# Side-chain requirements for a nanobody against an EssD-like domain

A protein surface rich in lysine, arginine and glutamate is difficult to bind. Its charged groups are well solvated, and opposite charges lie so close together that a side chain attracted by one may be repelled by the next. The site considered here, formed by strands and adjoining loops of a type VII secretion system EssD-like domain-containing protein from Bacillota, poses this problem.

Target sequence: MESGGVKGTGETPKITEIKEKDLGKHIVKGKNGRKELAPNVRYITEDGYKYTTDELGRIVDVEAEGLILQKGKRNTGMQVAAGREDRLPDDDGGHLIGTQFHGSGDIDNLIAQNKQINLSGGEWYNMEKEWANALGGKPPKKVSVKIEPVYLGSSLRPNSFKIKYQIEGQRKVIREILNKTGG

Starting nanobody: QVQLVESGGGVVQPGRSLRLSCAASGSTSSLNMMGWYRQAPGKQRELVASIDLRDGSTNYADSVKGRFTISRDNSKNTMYLQMNSLKPEDTAVYYCYAQDSSWWDSWNDNEGEYWGQGTQVTVSS

Predicted starting complex, target first:
């Protein structure tokens, strides 16, 4: 009945799938001339990572049926834009799918994320390290991931992240990481 | 609902073989994965072997690779663990384990998982 990111409508939003040949159309120009994500779309990257946006153009879901261990590129300009007016002083433009897994450096994979959780020793950092170790092991093990950013009201900044993942041959792990120092 | 019943445990000398069986009953057509875990006294339960029921791919713990083989007989809804070259370190209670199609989609740890009662394997001279 409800989408993961929108409250108060009471309607199940229609999700428009952006086909591979139309990739790029999920990024639109907002009324202020800023880059924004199209509302209520599902887009799938070349790596097969599947994202869903809500009616406010916020990422509410990303699913990777197999992470790729391959370093991508950062875009510092796009990282500083993550979260817009709702960004907090201690936030970074965090990658939902990390750069080491070939996650995009554009707004289609960035969110306002508390710095500490993604620095060495943070809960997000440790989780990604576990995935990277599995993918880079001998033999490599497949890692499947689903991340749902959770928002309060109309904020463009996630309050928390619901994550589940499975490393090949293991039982799934379900975590919630709060979007604050200490997670 | 799925019920799992193990058999084939026992006491054997080092270097010998055992074959464990796990009979599955109930809503077995929805199962996506089956496997074996083991738990030695004072230790945590650990994966031994698993088989993906959709594509037949297998996974093994490093400690048993090359010695143990997991297989399934679809006509009998039975999974097997062939354990060769047994060592005293293999002594444990062995549990049959299964996951159904709802397992990945659930945000609940226990949904879509099934465990047997366990069967004792003791490797001792």
């Amino acid at each position: 009945m409800e989408s993961g990111g929108v409250k108060g409508t009471g309607e199940t939003p229609k999700i428009t799938e952006i086909k591979e040949k139309d990739l790029g159309k999920h990024i639109v120009k907002g009324k202020n001339g800023r880059k924004e994500l199209a509302p209520n779309v599902r887009y799938i990257t070349e790596d097969g990572y599947k994202y869903t946006t809500d009616e406010l153009g916020r990422i509410v879901d990303v699913e990777a049926e197999g992470l790729i261990l391959q370093k991508g590129k950062r875009n510092t300009g796009m990282q500083v834009a993550a979260g817009r007016e709702d960004r907090l002083p201690d936030d970074d433009g965090g990658h939902l799918i990390g750069t080491q897994f070939h996650g995009s450096g554009d707004i289609d994979n960035l969110i306002a994320q508390n710095k500490q959780i993604n620095l060495s020793g943070g809960e997000w950092y440790n989780m990604e390290k576990e995935w990277a170790n599995a993918l880079g092991g001998k033999p490599p093990k497949k890692v499947s991931v689903k991340i749902e950013p959770v928002y309060l009201g109309s904020s463009l900044r996630p309050n928390s992240f619901k994550i589940k993942y499975q490393i090949e041959g293991q039982r799934k792990v379900i975590r919630e990481i709060l979007n604050k120092t200490g997670g | 609902q799925v019920q799992l019943v193990e058999s084939g445990g026992g006491v054997v000398q080092p270097g010998r073989s055992l074959r464990l069986s796990c009979a599955a009953s109930g809503s077995t057509s929805s199962l996506n994965m089956m496997g074996w875990y083991r738990q030695a006294p004072g230790k945590q339960r650990e994966l031994v072997a698993s088989i993906d029921l959709r594509d037949g791919s297998t996974n093994y713990a490093d400690s048993v690779k090359g010695r143990f083989t997991i297989s399934r007989d679809n006509s009998k809804n039975t999974m097997y663990l062939q354990m060769n070259s047994l060592k005293p370190e293999d002594t444990a209670v062995y549990y049959c384990y299964a996951q159904d199609s709802s397992w990945w989609d659930s945000w609940n740890d226990n949904e879509g998982e099934y465990w047997g009662q366990g069967t004792q394997v003791t490797v001792s001279s």

All structures and binding effects are computed, not measured. Residues are numbered sequentially along each chain, without an antibody numbering scheme.

In the starting model, the nanobody's CDR3 lies against the target's strands and the loop bearing Arg171 and Lys172, with further contacts from CDR2 and the framework. Each round compares a variant with the reference, the best design up to that point.

## 1. S106A

Looking at S106A, the predicted binding verdict is neutral, and the starting design remains the reference. Ser106 in CDR3 hydrogen-bonds to target Lys172 through its backbone, and alanine does the same. The serine hydroxyl therefore appears dispensable in this setting.

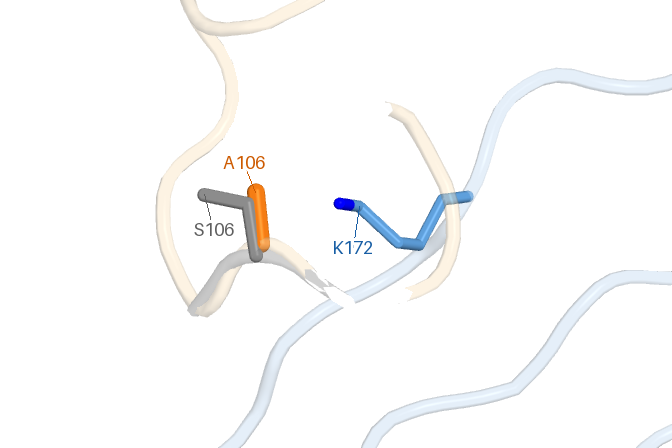
S106A beside target Lys172, with the old side chain in gray, the new one in orange and the target in blue. In every panel, a dashed line is a polar contact in that particular model; the description keeps to bonds found in a majority of the models.

## 2. S50P

For the S50P variant, the predicted affinity declines sharply. Ser50 in CDR2 only grazes target Gly169, yet with proline the nanobody cannot be placed reliably. So slight a contact does not explain the loss; proline may instead distort the local backbone.

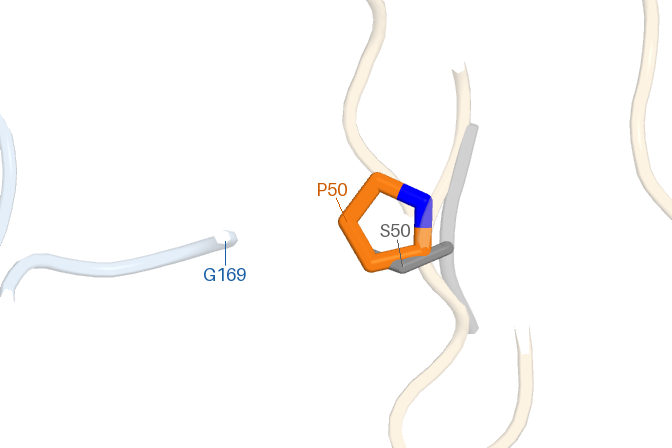
S50P laid onto the reference pose, near target Gly169.

## 3. W107E

The W107E variant shows much poorer predicted binding. Trp107 in CDR3 rests against target Lys146, Glu148, Lys162, Ile163, Lys164 and Ile174, whereas the variant has no dependable binding geometry. Although glutamate could pair with lysine, it probably cannot replace a broad ring covering the isoleucines and the lysines' hydrocarbon stems.

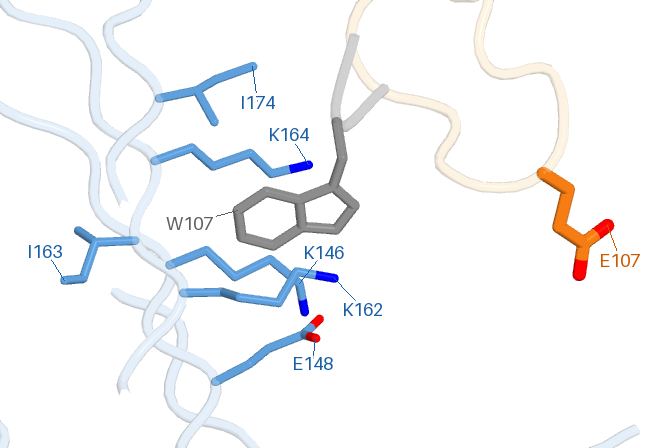
W107E laid onto the reference pose, with target residues including Glu148, Lys162 and Ile174.

## 4. W104Q

Looking at W104Q, the computed verdict is strongly unfavorable. Trp104 in CDR3 contacts target Ser144, Val145, Lys164 and Tyr165, hydrogen-bonds to Glu63, and bonds to Lys164 through its backbone. Glutamine leaves the pose uncertain, which suggests that hydrogen-bonding capacity without the ring's surface is insufficient.

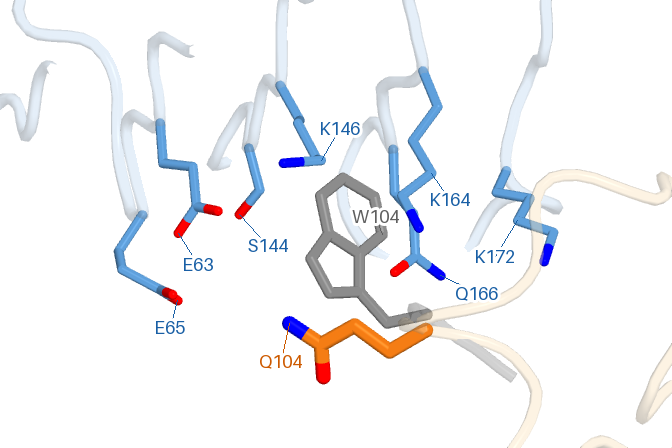
W104Q among target residues including Glu63, Ser144 and Lys164.

## 5. W104R

For the W104R variant, the modelled affinity falls steeply. Arginine might in principle turn the tryptophan's hydrogen bond with target Glu63 into a salt bridge, but no convincing complex emerges. A flexible cation is plausibly a poor substitute for a rigid ring so near the target's lysines.

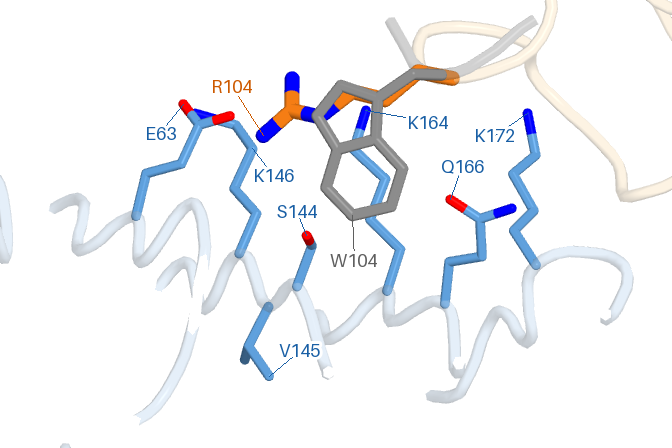
W104R laid onto the reference pose, near target Glu63, Lys146 and Lys164.

## 6. W104M

The W104M variant shows poorer predicted binding. Its placement is again doubtful, though the penalty is smaller than with glutamine or arginine. Methionine may recover some nonpolar contact with the target strands, while lacking tryptophan's flat face and hydrogen-bond donor.

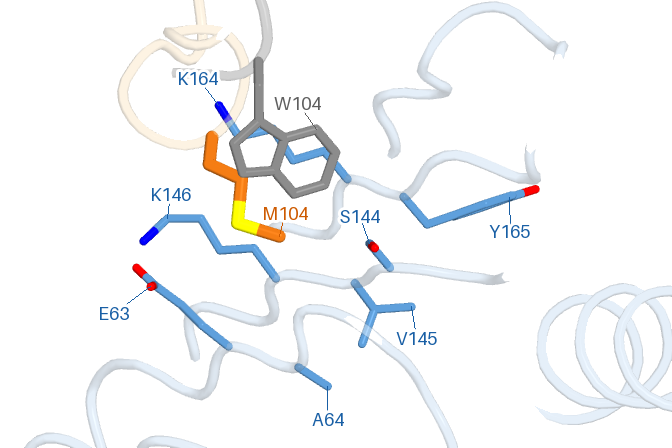
W104M among target residues including Glu63, Val145 and Tyr165.

## 7. S50Y

Looking at S50Y, the predicted verdict is neutral, so the reference is still the starting design. Tyrosine brushes target Glu168 as well as Gly169, and binder Trp104 gains contact with target Lys172. That so large a residue is tolerated suggests proline's difficulty here is conformational.

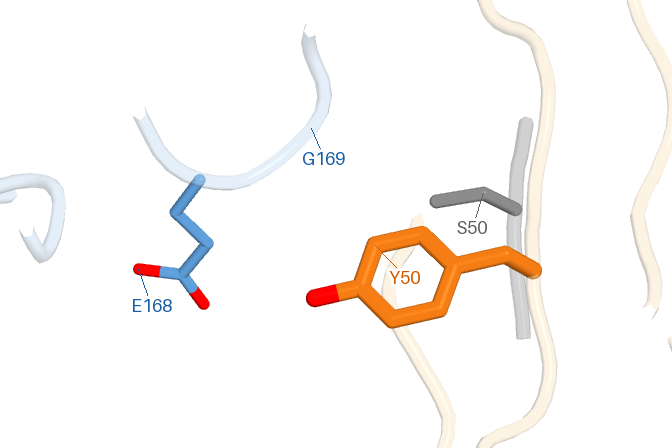
S50Y beside target Glu168 and Gly169.

## 8. E113D

For the E113D variant, the predicted affinity improves, and it becomes the reference. Glu113 in CDR3 forms a salt bridge with target Arg171, while the shorter aspartate engages both Arg171 and Lys172. The same charge seems better positioned against this basic loop.

Neighboring contacts also adjust. Binder Met33 meets target Gln170, binder Ser50 hydrogen-bonds to the backbone of target Gly169, and binder Asp52 approaches the like-charged target Glu168. Binder Leu47 leaves Gly169, and binder Trp103 gives up its Arg171 contact and its backbone bond to Lys172.

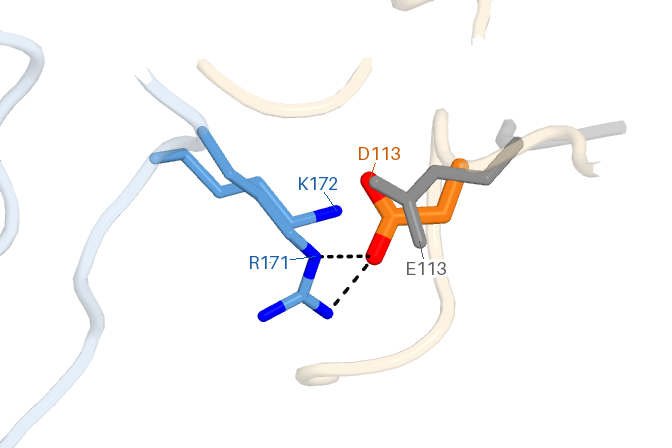
E113D beside target Arg171 and Lys172.

## 9. S106W

The S106W variant shows far poorer computed binding. In the new reference, the backbone of binder Ser106 bonds to target Lys164; with tryptophan, no well-defined pose is found. Since alanine was tolerated earlier, the likely cause is a lack of room beside the strand.

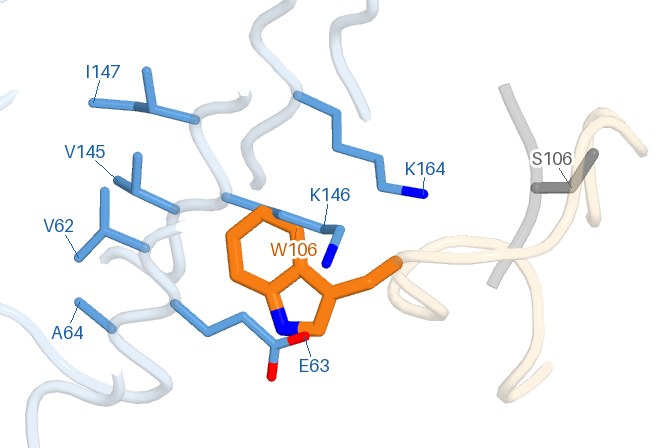
S106W laid onto the reference pose, near target Glu63, Lys146 and Lys164.

## 10. W107S

Looking at W107S, the predicted verdict is strongly unfavorable. Binder Trp107 now hydrogen-bonds to target Glu148 in addition to covering the lysine and isoleucine patch, and the serine variant has no reliable placement. Because serine is uncharged, lost surface offers a common explanation for this result and that of W107E.

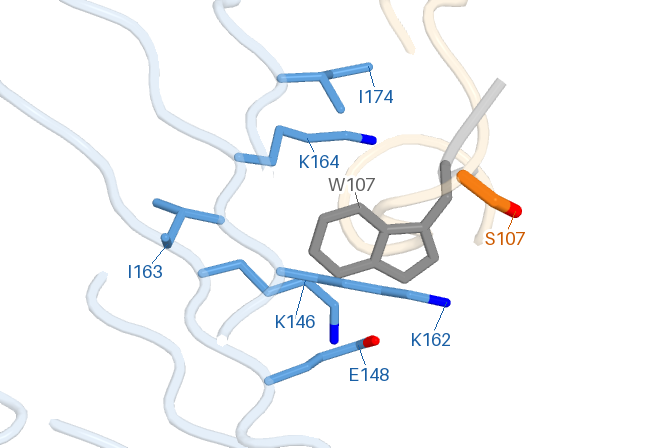
W107S among target residues including Glu148, Ile163 and Ile174.

## 11. Y97E

For the Y97E variant, the expected affinity drops sharply. Tyr97, at the base of CDR3, lies against target Arg171. Glutamate offers a complementary charge, yet the modelled complex becomes uncertain. The aromatic ring may support the arginine, or the nanobody's own loop, in a way that a carboxylate cannot.

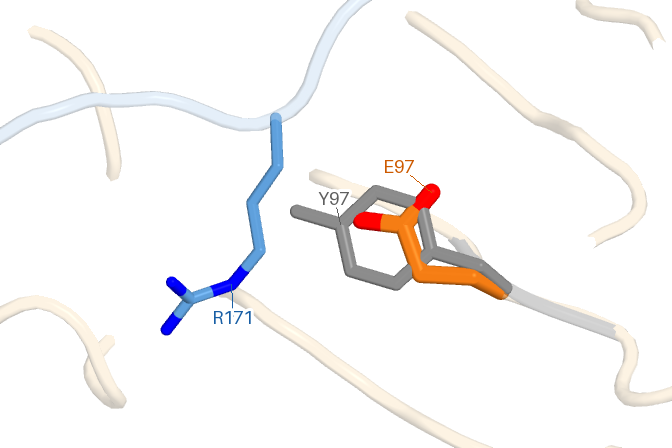
Y97E laid onto the reference pose, beside target Arg171.

## 12. D109E

The D109E variant shows better predicted binding and becomes the reference, retaining E113D. This CDR3 position keeps its backbone bond to target Lys172, and the longer side chain now reaches target Ile174, a plausible source of the gain. Elsewhere, binder Thr58 acquires a backbone bond to target Lys141, while binder Trp107 loses contact with target Lys146.

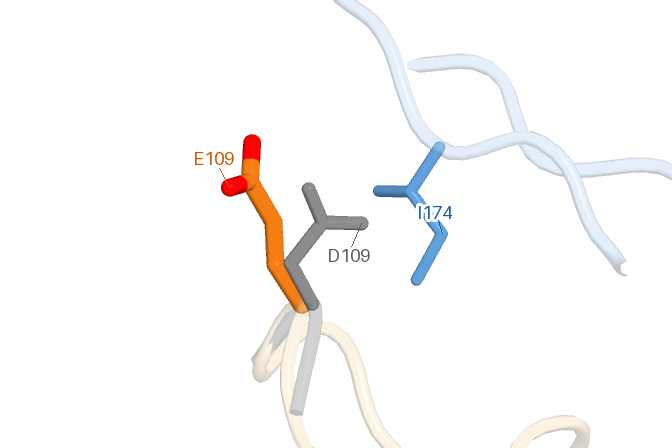
D109E beside target Ile174.

## 13. D55G + N110D

Looking at D55G + N110D, the predicted verdict is favorable, and both substitutions enter the reference. Asp55 in CDR2 lies near target Glu168, so its replacement by glycine probably relieves repulsion. In CDR3, Asp110 only skims target Lys172, as asparagine did, although its charge could add a longer-range attraction. Binder Asn32 also gains a hydrogen bond to target Gln166. Neither substitution is tested alone, so the credit cannot be apportioned.

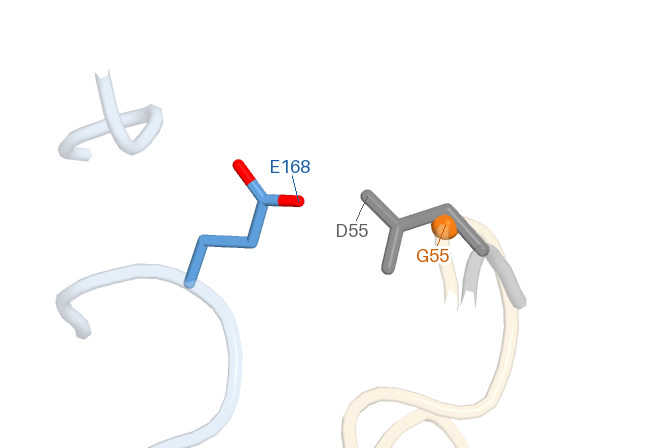
D55G beside target Glu168.

## 14. S106P

For the S106P variant, the modelled affinity declines severely. Binder Ser106 bonds to target Lys164 through its backbone, and the proline variant yields no trustworthy pose. Proline lacks an amide hydrogen and restricts backbone rotation, either of which could disrupt pairing with the strand.

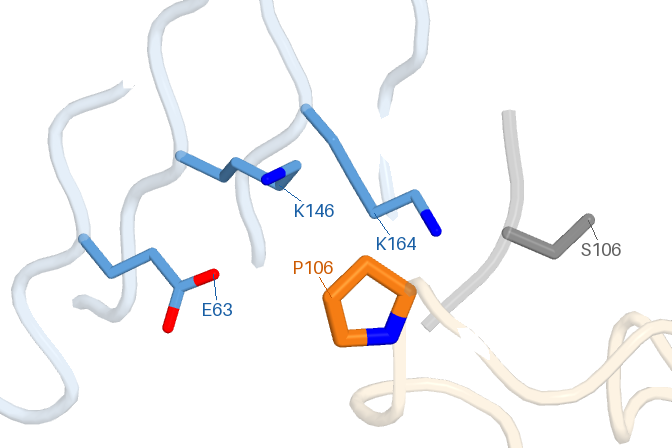
S106P with target Glu63, Lys146 and Lys164.

## 15. W107G + E111Y

The W107G + E111Y variant shows much poorer predicted binding. In CDR3, Gly107 makes no persistent target contact, while Tyr111 preserves glutamate's backbone bond to target Lys172. Binder Trp103 rearranges, losing its backbone bond to target Lys164 and reaching Ile174. Removal of the tryptophan is the likelier cause, given earlier rounds, but the effect of E111Y is not isolated.

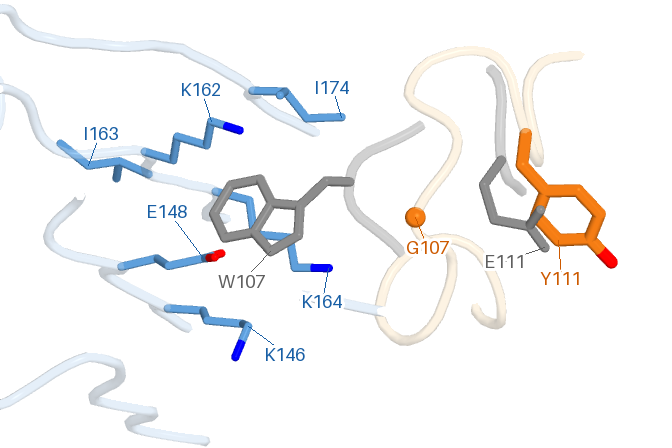
W107G + E111Y with target residues including Glu148, Lys164 and Ile174.

## 16. M33Q

Looking at M33Q, the computed verdict is unfavorable. Met33 in CDR1 lies along target Gly169, Gln170 and Arg171, and glutamine exchanges this packing for a hydrogen bond to the Gln170 backbone. Binder Asn32, Tyr97 and Gln99 also lose interactions with target Gln166, Arg171 and Lys172, respectively. The new bond apparently does not repay the loss of a pliable nonpolar surface.

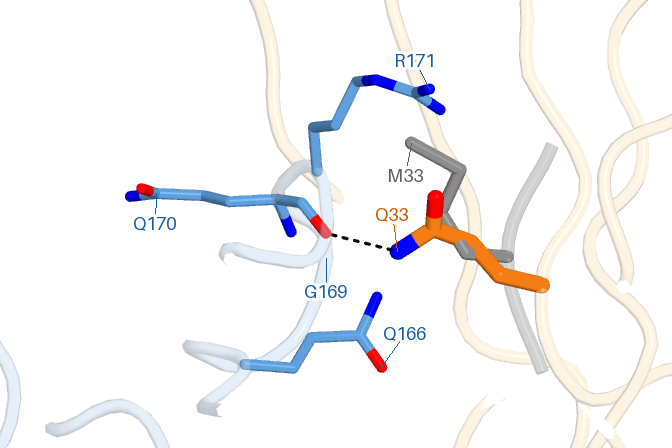
M33Q with target Gln166, Gly169, Gln170 and Arg171.

## 17. N59T + W107D

For the N59T + W107D variant, the predicted affinity declines greatly. In CDR2, Thr59 keeps asparagine's hydrogen bond to target Lys141 but not that to the Gly169 backbone. Binder Asp107 has no stable target contact, binder Trp104 loses its packing against target Glu63 and Glu65, and binder Asp105 nears the like-charged Glu63. The result resembles other replacements of Trp107, though N59T may contribute.

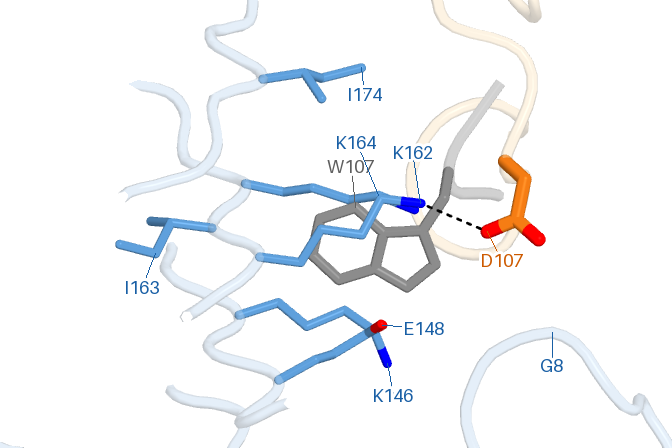
W107D among target residues including Glu148, Lys162 and Ile174.

## 18. D113E

The D113E variant shows far poorer predicted binding, and the reference stands. The restored glutamate pairs with target Arg171 but no longer with Lys172, and the pose shifts. Despite some new contacts from binder Trp103 and Trp104, CDR1 loses interactions with target Gln166, Gly169 and Gln170. This reversal supports the inference that side-chain length here helps to seat the whole nanobody.

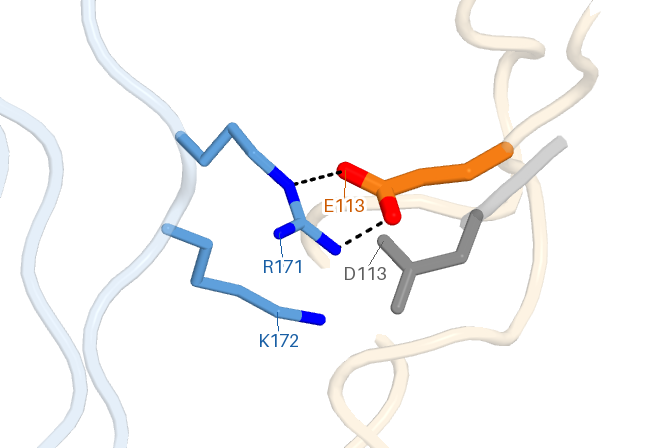
D113E beside target Arg171 and Lys172.

## The resulting design and what the site favors

The best design is the reference from round 13, carrying D55G + D109E + N110D + E113D. Its predicted binding is far better than that of the starting nanobody, and its interface is modelled with moderate confidence.

Final sequence: QVQLVESGGGVVQPGRSLRLSCAASGSTSSLNMMGWYRQAPGKQRELVASIDLRGGSTNYADSVKGRFTISRDNSKNTMYLQMNSLKPEDTAVYYCYAQDSSWWDSWNEDEGDYWGQGTQVTVSS

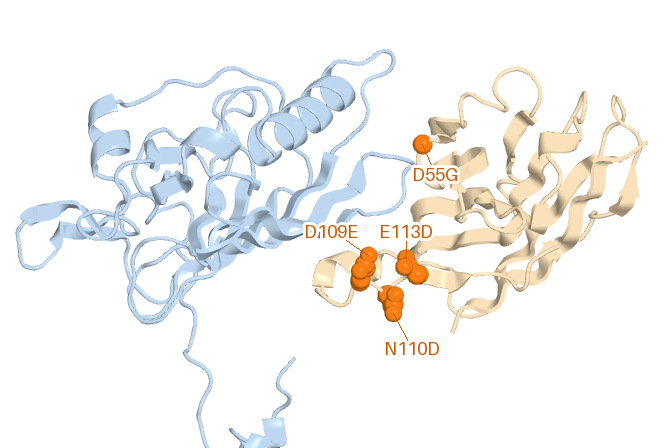
The final complex, with the target in pale blue, the binder in pale orange and side chains that differ from the start as orange spheres.

Despite the target's many charges, the predictions favor broad aromatic surfaces over its strands. Binder Trp104 and Trp107 outperform every replacement tried, whether smaller, polar or charged. Between them, position 106 appears to need a small residue with an available backbone amide, which argues against tryptophan and proline.

Against the target loop from Gly169 to Lys172, the models favor a binder with nonpolar Met33, aromatic Tyr97 and the short acid Asp113. Acid length is a local matter, since at binder position 109 the longer glutamate, which reaches target Ile174, is preferred. Gly55 and Asp110 in the binder are favored as a pair, consistent with moving negative charge away from target Glu168 and toward Lys172. The predictions discourage proline at binder position 50 and, more generally, trading an established packing surface for a prospective salt bridge or hydrogen bond.